An arginine juts from a helix at this site on a galectin from Bacteroidia, placing a positive charge beside a nonpolar patch of valine, alanine and leucine side chains. The binder facing it is a 67-residue minibinder with two helices. Every structure and outcome here is computed, and none comes from a binding experiment.

Target sequence, possibly one domain of the protein: MVLSFNQNFPEKIINGTKIHTIHQDTTGRWKAGMKIQFATGARTEAYNQFHEAECTGVQDIEIRYTDMRGAVEIYIDGKHLGTWHRFMPPRSVNVADVLRLAVNDGFEGVTEFLNWFQRDFKGKVIHWTDVRY

Starting binder: SKSPAQRRREYEREARLLKKIIKFLKELIAIELANPDKSEEDREYIRSLRSQLAEVEREYAEIVALL

Modelled complex:
């Protein structure tokens, strides 16, 4: 099955910096054992497959924007991973785990990750390594 | 199964990630320590950050030992 990416991610996927991706996957199509075809320009004439791997597992993710103070809660498989405070001196919970998630998804840090996921989000972490949260 | 070279690259990546986390935790702790009017909630937060830092430093040492 094809996963399509922004032009920022191919290098990070190839060099192993990005080891999973976060996708809505509303119908739950992704599961362990499936082949991943990594591409840019999906559904266009500029389609380009640049990498291939096997899906090693899928975890549920939920990102909740909880109040006006910039608190963002992250859940993996229904379990609280951590909370990030965007607009206050850092009162973030499990900062290490939240940062690990963001960097493993190919971002420089949590700020860039949340600039990508700016609203409530519910979906899947699609893995191609044995790293789990 | 993974080759020795592939396993080493994974450990090197993990080490780079852990160093980034360590740096960030140290920066957060420094910000909190600079506050002269710490509440008990502030002090609890510092303890939590220090606990996370200690754990990540242990993980880093373990990964470095495998390289």
């Amino acid at each position: 099955m094809v996963l399509s990416f922004n032009q920022n991610f191919p290098e990070k996927i190839i060099n192993g910096t990005k080891i999973h991706t976060i996708h809505q996957d509303t119908t739950g199509r992704w599961k362990a054992g499936m082949k991943i075809q990594f591409a840019t320009g999906a559904r266009t004439e500029a389609y380009n497959q640049f990498h291939e791997a096997e899906c090693t597992g899928v975890q549920d993710i939920e990102i909740r924007y909880t109040d006006m103070r910039g608190a963002v809660e992250i859940y993996i498989d229904g379990k609280h991973l951590g909370t990030w405070h965007r607009f206050m001196p850092p009162r973030s919970v499990n900062v290490a785990d939240v940062l690990r998630l963001a960097v493993n998804d190919g971002f420089e840090g949590v700020t860039e990750f949340l600039n990508w996921f700016q609203r409530d989000f519910k979906g899947k972490v699609i893995h191609w390594t044995d790293v789990r949260y | 199964s993974k080759s020795p070279a592939q396993r080493r690259r994974e450990y090197e990546r993990e080490a780079r990630l852990l160093k980034k986390i360590i740096k960030f935790l140290k920066e957060l702790i420094a910000i909190e320590l600079a506050n002269p009017d710490k509440s008990e909630e502030d002090r609890e937060y510092i303890r939590s950050l220090r606990s996370q830092l200690a754990e990540v430093e242990r993980e880093y040492a373990e990964i470095v030992a495998l390289l």

The arginine is target R100, and the patch comprises V95, A96, L99 and V103, with W84 alongside. Binder helix 1 covers this surface with L17, I21, F24, L25 and L28, while helix 2 sets Y45 against target P90 and pairs E59 with R100. The starting binder is the first working design, and each variant is compared with the working design of the moment.

Swapping L25F, in helix 1, is predicted to destabilize the complex strongly. The leucine rests against target V95, and the phenylalanine reaches both V95 and A96. Elsewhere, binder L28 leaves V95, Q52 leaves target N94, and K20 loses its hydrogen bond to the backbone of target E108. The ring may be too bulky to fit without shifting its neighbours, and L25 stays.

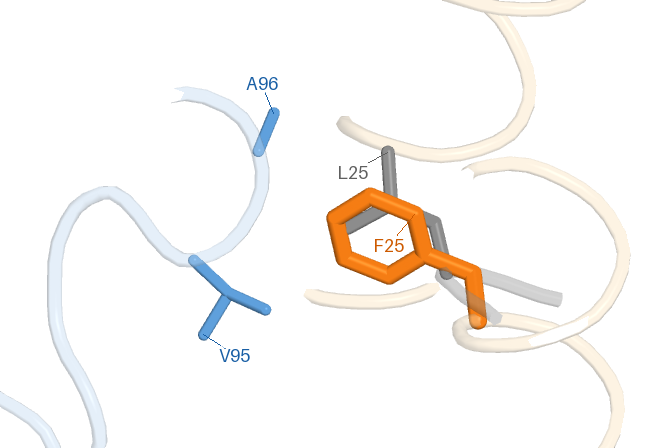
L25F beside target V95 and A96, with the old side chain in gray, the new one in orange and target residues in blue. Each close-up shows one of several predicted models, with close polar atoms joined by dashes; a bond that most other predictions lack is treated as absent in the text.

With E32D, further along helix 1, the prediction is a less stable complex. The glutamate only grazes target P89, P90 and R91, and the aspartate grazes P89 alone. The charge is the same, so the shorter side chain may give up some attraction to R91, though such faint contacts explain little. The swap is dropped.

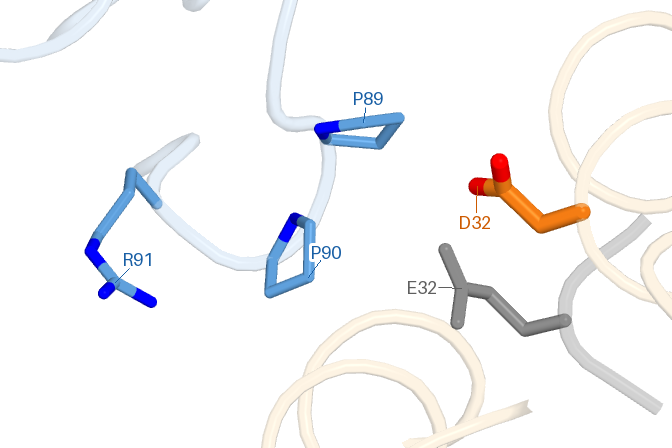
E32D with target P89, P90 and R91.

A variant combining E14P, L17T and L18I in helix 1 with E59M in helix 2 is predicted to destabilize the complex greatly. Beforehand, binder L17 lies against target R100 and V103, E59 forms a salt bridge with R100, and E14 and L18 brush that same arginine. The variant cannot be placed reliably on the target, so its contacts are unknown. Proline can disrupt a helix and methionine cannot form a salt bridge, but no single swap can be blamed. None is kept.

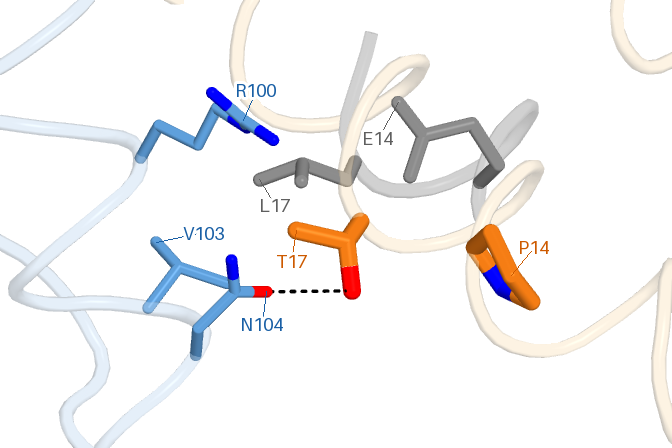
L17T and E14P with target R100, V103 and N104.

V56W, in helix 2, brings a large predicted destabilization. The valine hardly reaches target A96, whereas the tryptophan spreads over A96, D97 and R100. Meanwhile binder I21 loses target L99, and L25 and L28 both lose target V95, with L25 moving to A96. The indole plausibly wedges helix 1 out of its seat on the nonpolar patch. Valine is retained.

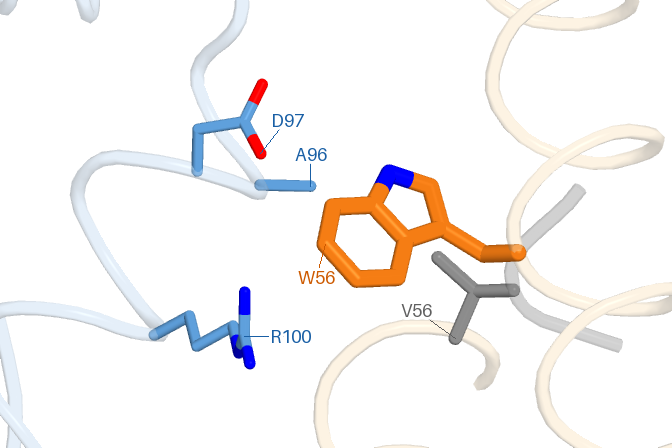
V56W with target A96, D97 and R100.

The helix 1 swap K20A is predicted to destabilize the complex severely. The lysine lies along target V103 and meets target E108 through both a salt bridge and a hydrogen bond to its backbone. Alanine makes no lasting contact, and binder L28 also slips off target V95. The position seems to need enough length to reach this edge of the patch, and the working design is unchanged.

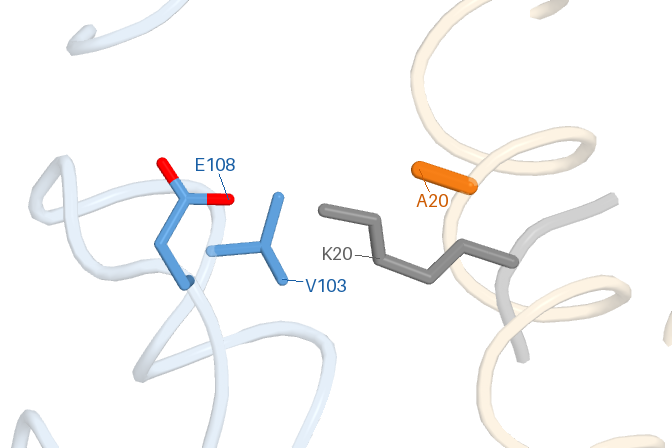
K20A with target V103 and E108.

Reversing a charge on helix 2 with E55R is predicted to stabilize the complex. The glutamate has no regular partner, while the arginine forms a salt bridge with target D97. It also comes near the like charge of target R100, and binder L28 loses target V95, but the new pairing appears to outweigh both costs. E55R enters the working design.

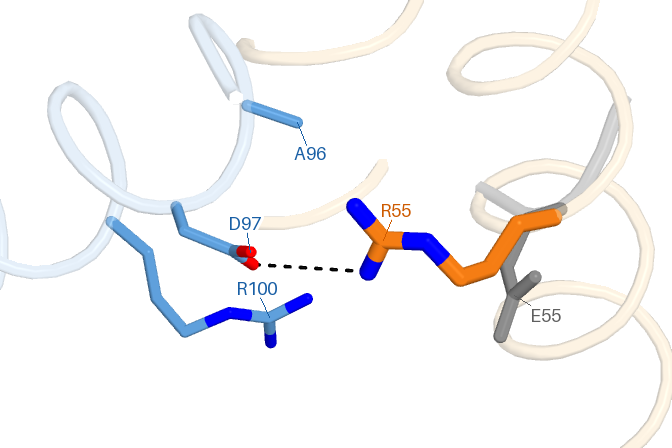
E55R with target A96, D97 and R100.

E10L, early in helix 1, yields a complex predicted to be more stable. Neither side chain holds a steady contact with the target, so direct contacts do not explain the gain. Elsewhere, binder R13 adds a hydrogen bond to the backbone of target T17, L25 meets target A96, and E41 meets target P90, while binder D42 and Y45 let go of target R91. The benefit may come from a small change in how the binder sits. E10L is carried forward with E55R.

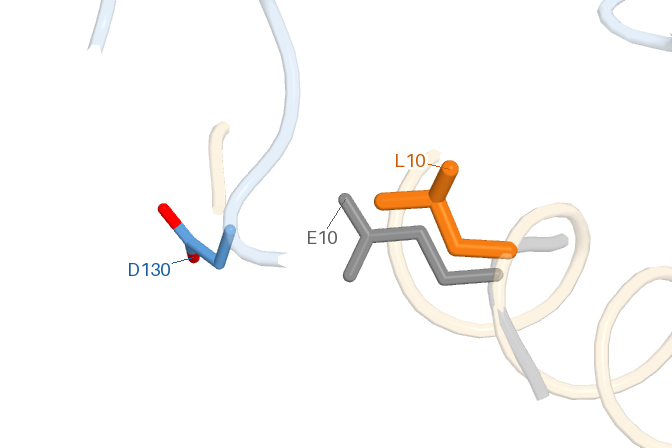
E10L with target D130.

L18N, in helix 1, is predicted to destabilize the complex. The leucine skims target R100, and the asparagine makes a hydrogen bond to it. However, binder K20 loses its salt bridge with target E108, and L25 loses target A96. The new bond may not repay those losses, and asparagine also favors a helix less than leucine does. The working design keeps L18.

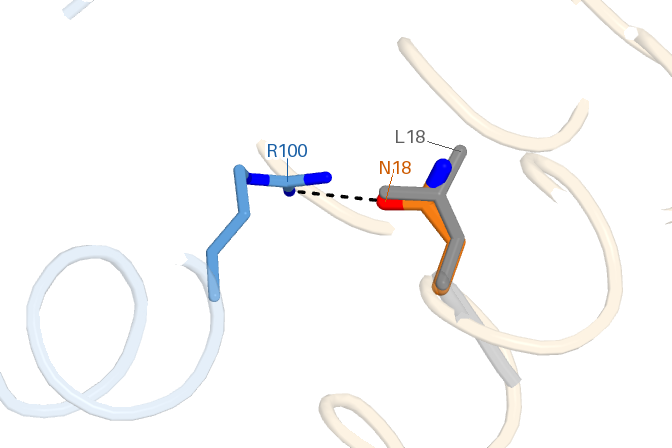
L18N with target R100.

For R13N, also in helix 1, the computed effect is destabilizing. The arginine hydrogen bonds to the target loop backbone at G16 and T17, leans on I19 and bonds to N104. Asparagine finds the backbone of target N15 and G16 but gives up the rest. Around target R91, binder E32, D42 and Y45 take over from E41. Arginine's ability to span from loop to helix probably matters, and it stays.

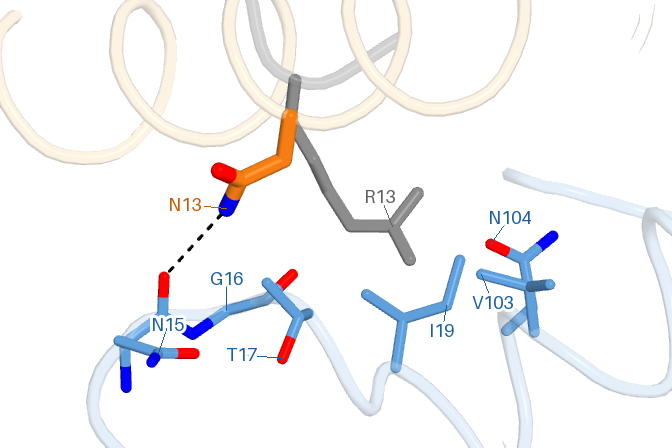
R13N with target N15, G16, T17, I19, V103 and N104.

The swap I21L, in the middle of helix 1, is predicted to destabilize the complex sharply. Both isomers touch target A96, L99 and R100, so the local contacts do not account for so large an effect. Farther away, binder E41 and Y45 lose target P90 and P89 respectively, while D42 and Y45 gain target R91. Moving the side chain's branch point may alter a close fit and shift the binder. Isoleucine remains.

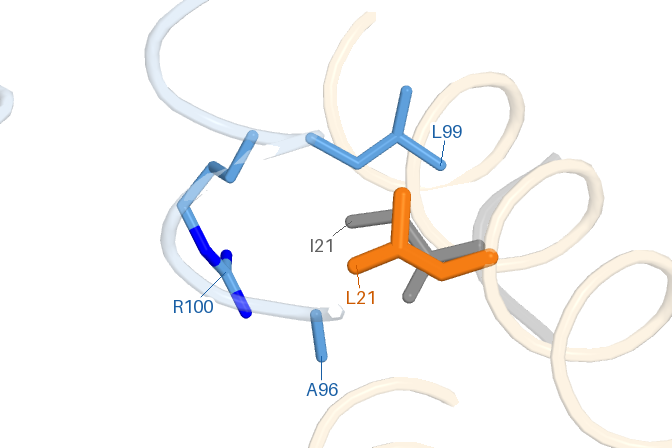
I21L with target A96, L99 and R100.

K20W leaves the complex much less stable in the prediction. Tryptophan settles against target L99 but makes none of the lysine's contacts with V103 and E108. Binder F24 also parts from target W84, among other losses, despite gains such as L10 reaching target T129. Together with K20A, this suggests that bulk cannot replace the link to V103 and E108. The variant is set aside.

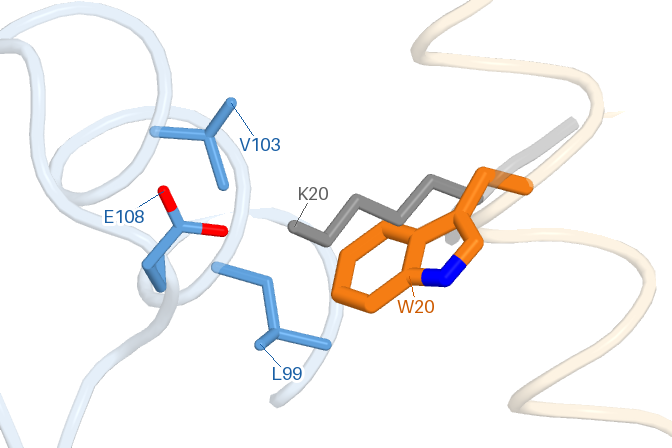
K20W with target L99, V103 and E108.

Together, K2M, L18N, K20Y and I63V are predicted to stabilize the complex. In the binder's opening loop, K2 has no steady partner at this stage, whereas methionine lies against target T129 and D130. Nearby, binder R7 gains a salt bridge with D130, and L10 gains target T129 and V131. Y20 gives up the lysine's salt bridge, but keeps target V103 and the hydrogen bond to the E108 backbone while adding L99. N18 again bonds to target R100, which binder L17 now leaves, and position 63 in helix 2 has no steady contact either way.

Tyrosine's nonpolar ring and polar tip may provide what alanine and tryptophan lack, but the credit cannot be assigned to one swap. L18N alone is predicted to be destabilizing, so it may help only in this setting or simply be tolerated. All four swaps join the working design.

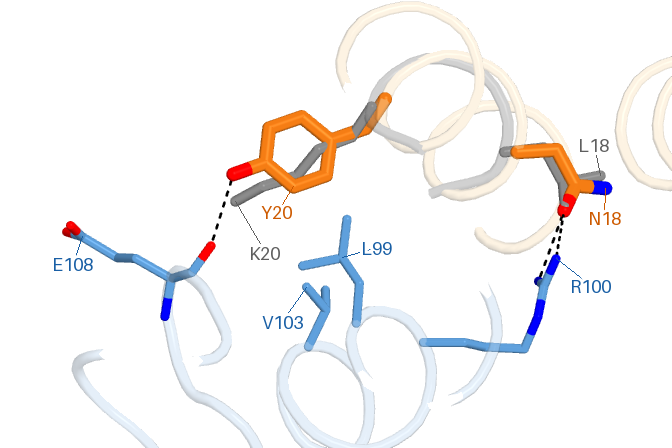
K20Y and L18N with target L99, R100, V103 and E108.

Y45N, in helix 2, is predicted to destabilize the complex. The tyrosine covers target P89 and P90, while asparagine bonds to the P90 backbone and touches R91. Binder E41 also loses P90, and L25 loses target A96. Aromatic rings stack well against proline, and a small amide is probably a poor substitute. Y45 is kept.

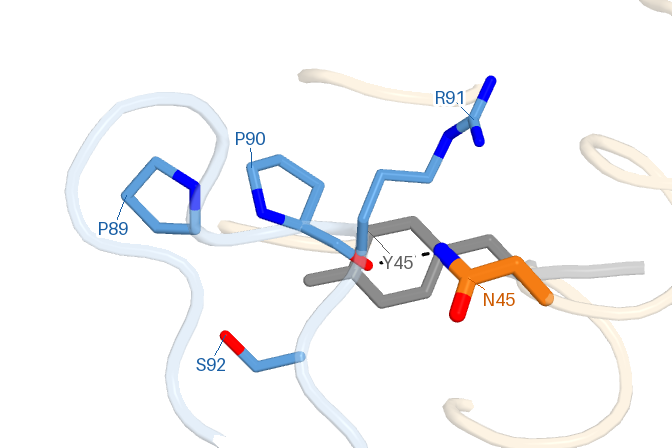
Y45N with target P89, P90, R91 and S92.

A less stable complex is the prediction for R13Q. Glutamine only rests against target T17, giving up the arginine's hydrogen bonds to G16, T17 and N104 and its contact with I19. Binder L10 picks up I19, but Y20 loses its bond to the backbone of target E108. As with asparagine, a shorter neutral side chain seems unable to do all the arginine's work, so R13 remains.

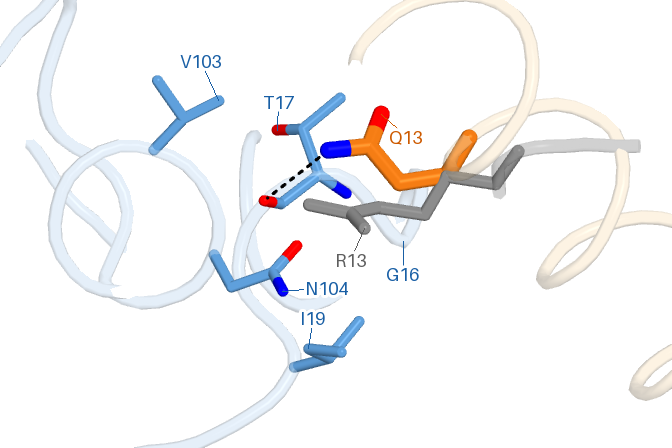
R13Q with target G16, T17, I19, V103 and N104.

Near the start of helix 2, E41Y is predicted to destabilize the complex. The glutamate touches target P90 and forms a salt bridge with R91, whereas tyrosine merely lies against R91. Binder Y45 also loses target P89, and L25 loses target A96. Removing the charge pair is a likely cause, and the swap is not adopted.

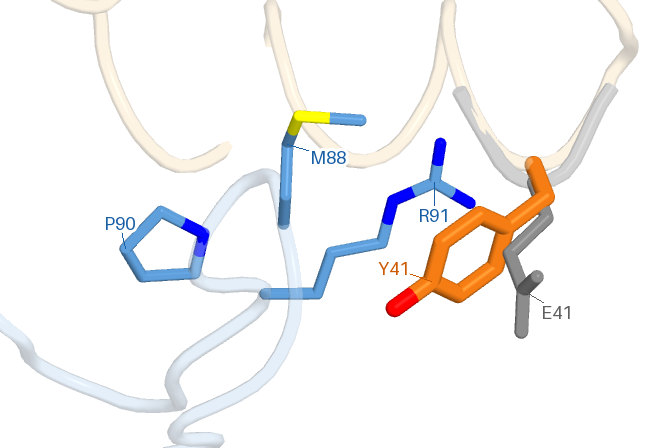
E41Y with target M88, P90 and R91.

Combining L10F, R13K, I21F and F24K along helix 1 gives a large predicted destabilization. In the working design, L10 meets target T129 and V131, R13 holds the loop around target G16, I21 sits on the nonpolar patch, and F24 contacts target W84, V95 and L99. No dependable bound arrangement emerges for the variant. Crowding at position 21 and a charge facing nonpolar surface at position 24 are plausible causes, though the effects cannot be separated. All four are discarded.

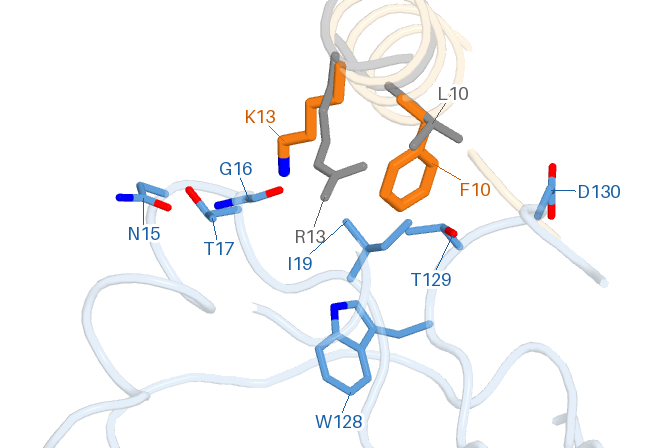
R13K and L10F, with the variant laid onto the earlier design's pose, beside target N15, G16, T17, I19, T129 and D130.

The variant carrying M2F, R13Q, Y45H and Q52V is predicted to destabilize the complex strongly. F2 keeps the methionine's partners, target T129 and D130. Q13 bonds to target T17 and N104 but loses G16 and I19, and H45 trades target P89 for R91 and a bond to the P90 backbone. In helix 2, Q52 touches target N94 and hydrogen bonds to the backbone of V95 and A96, while valine scarcely reaches A96. R13Q alone does less predicted harm, so the other swaps probably contribute, with the lost Q52 bonds an unproven suspect. The working design stands.

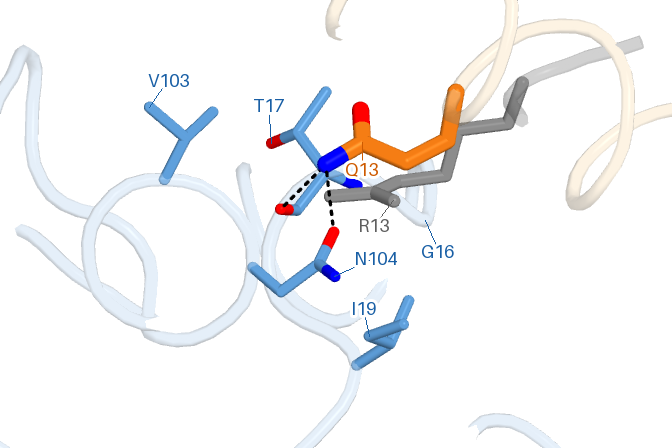
R13Q in the combined variant, with target G16, T17, I19, V103 and N104.

The best design overall carries K2M, E10L, L18N, K20Y, E55R and I63V. Its complex is predicted to be far more stable than the starting one, and its interface is modelled with confidence.

Final binder: SMSPAQRRRLYEREARLNKYIIKFLKELIAIELANPDKSEEDREYIRSLRSQLARVEREYAEVVALL

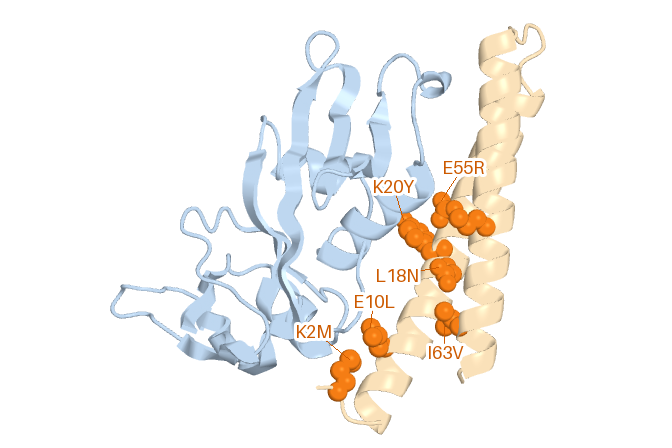
The whole final complex, with the target in pale blue, the binder in pale orange and side chains that differ from the start as orange spheres.

The predictions favor a binder that covers target V95, A96, L99 and V103 with closely fitted nonpolar side chains: leucine at binder positions 17 and 25, isoleucine at 21 and phenylalanine at 24. At position 20 they favor a long side chain with a polar tip, lysine or tyrosine, that crosses target V103 and bonds to the E108 backbone. Arginine is preferred at 13, linking the target's G16 loop to N104, and tyrosine at 45, against the target's prolines.

Around this core, the favored design matches charges, pairing binder R55 with target D97, E41 with target R91, E59 with target R100 and R7 with target D130. Only the first two pairs are tested by single swaps. Leucine is favored over glutamate at binder position 10, while M2 on the target's T129 loop and Q52 on the backbone of target V95 and A96 have support only from combined swaps. The predictions argue against large rings at binder positions 25 and 56, altered branching at 21, alanine or tryptophan at 20, and shorter side chains at 13, 32 and 45. A new contact is seldom expected to help when it displaces those already holding the binder in place.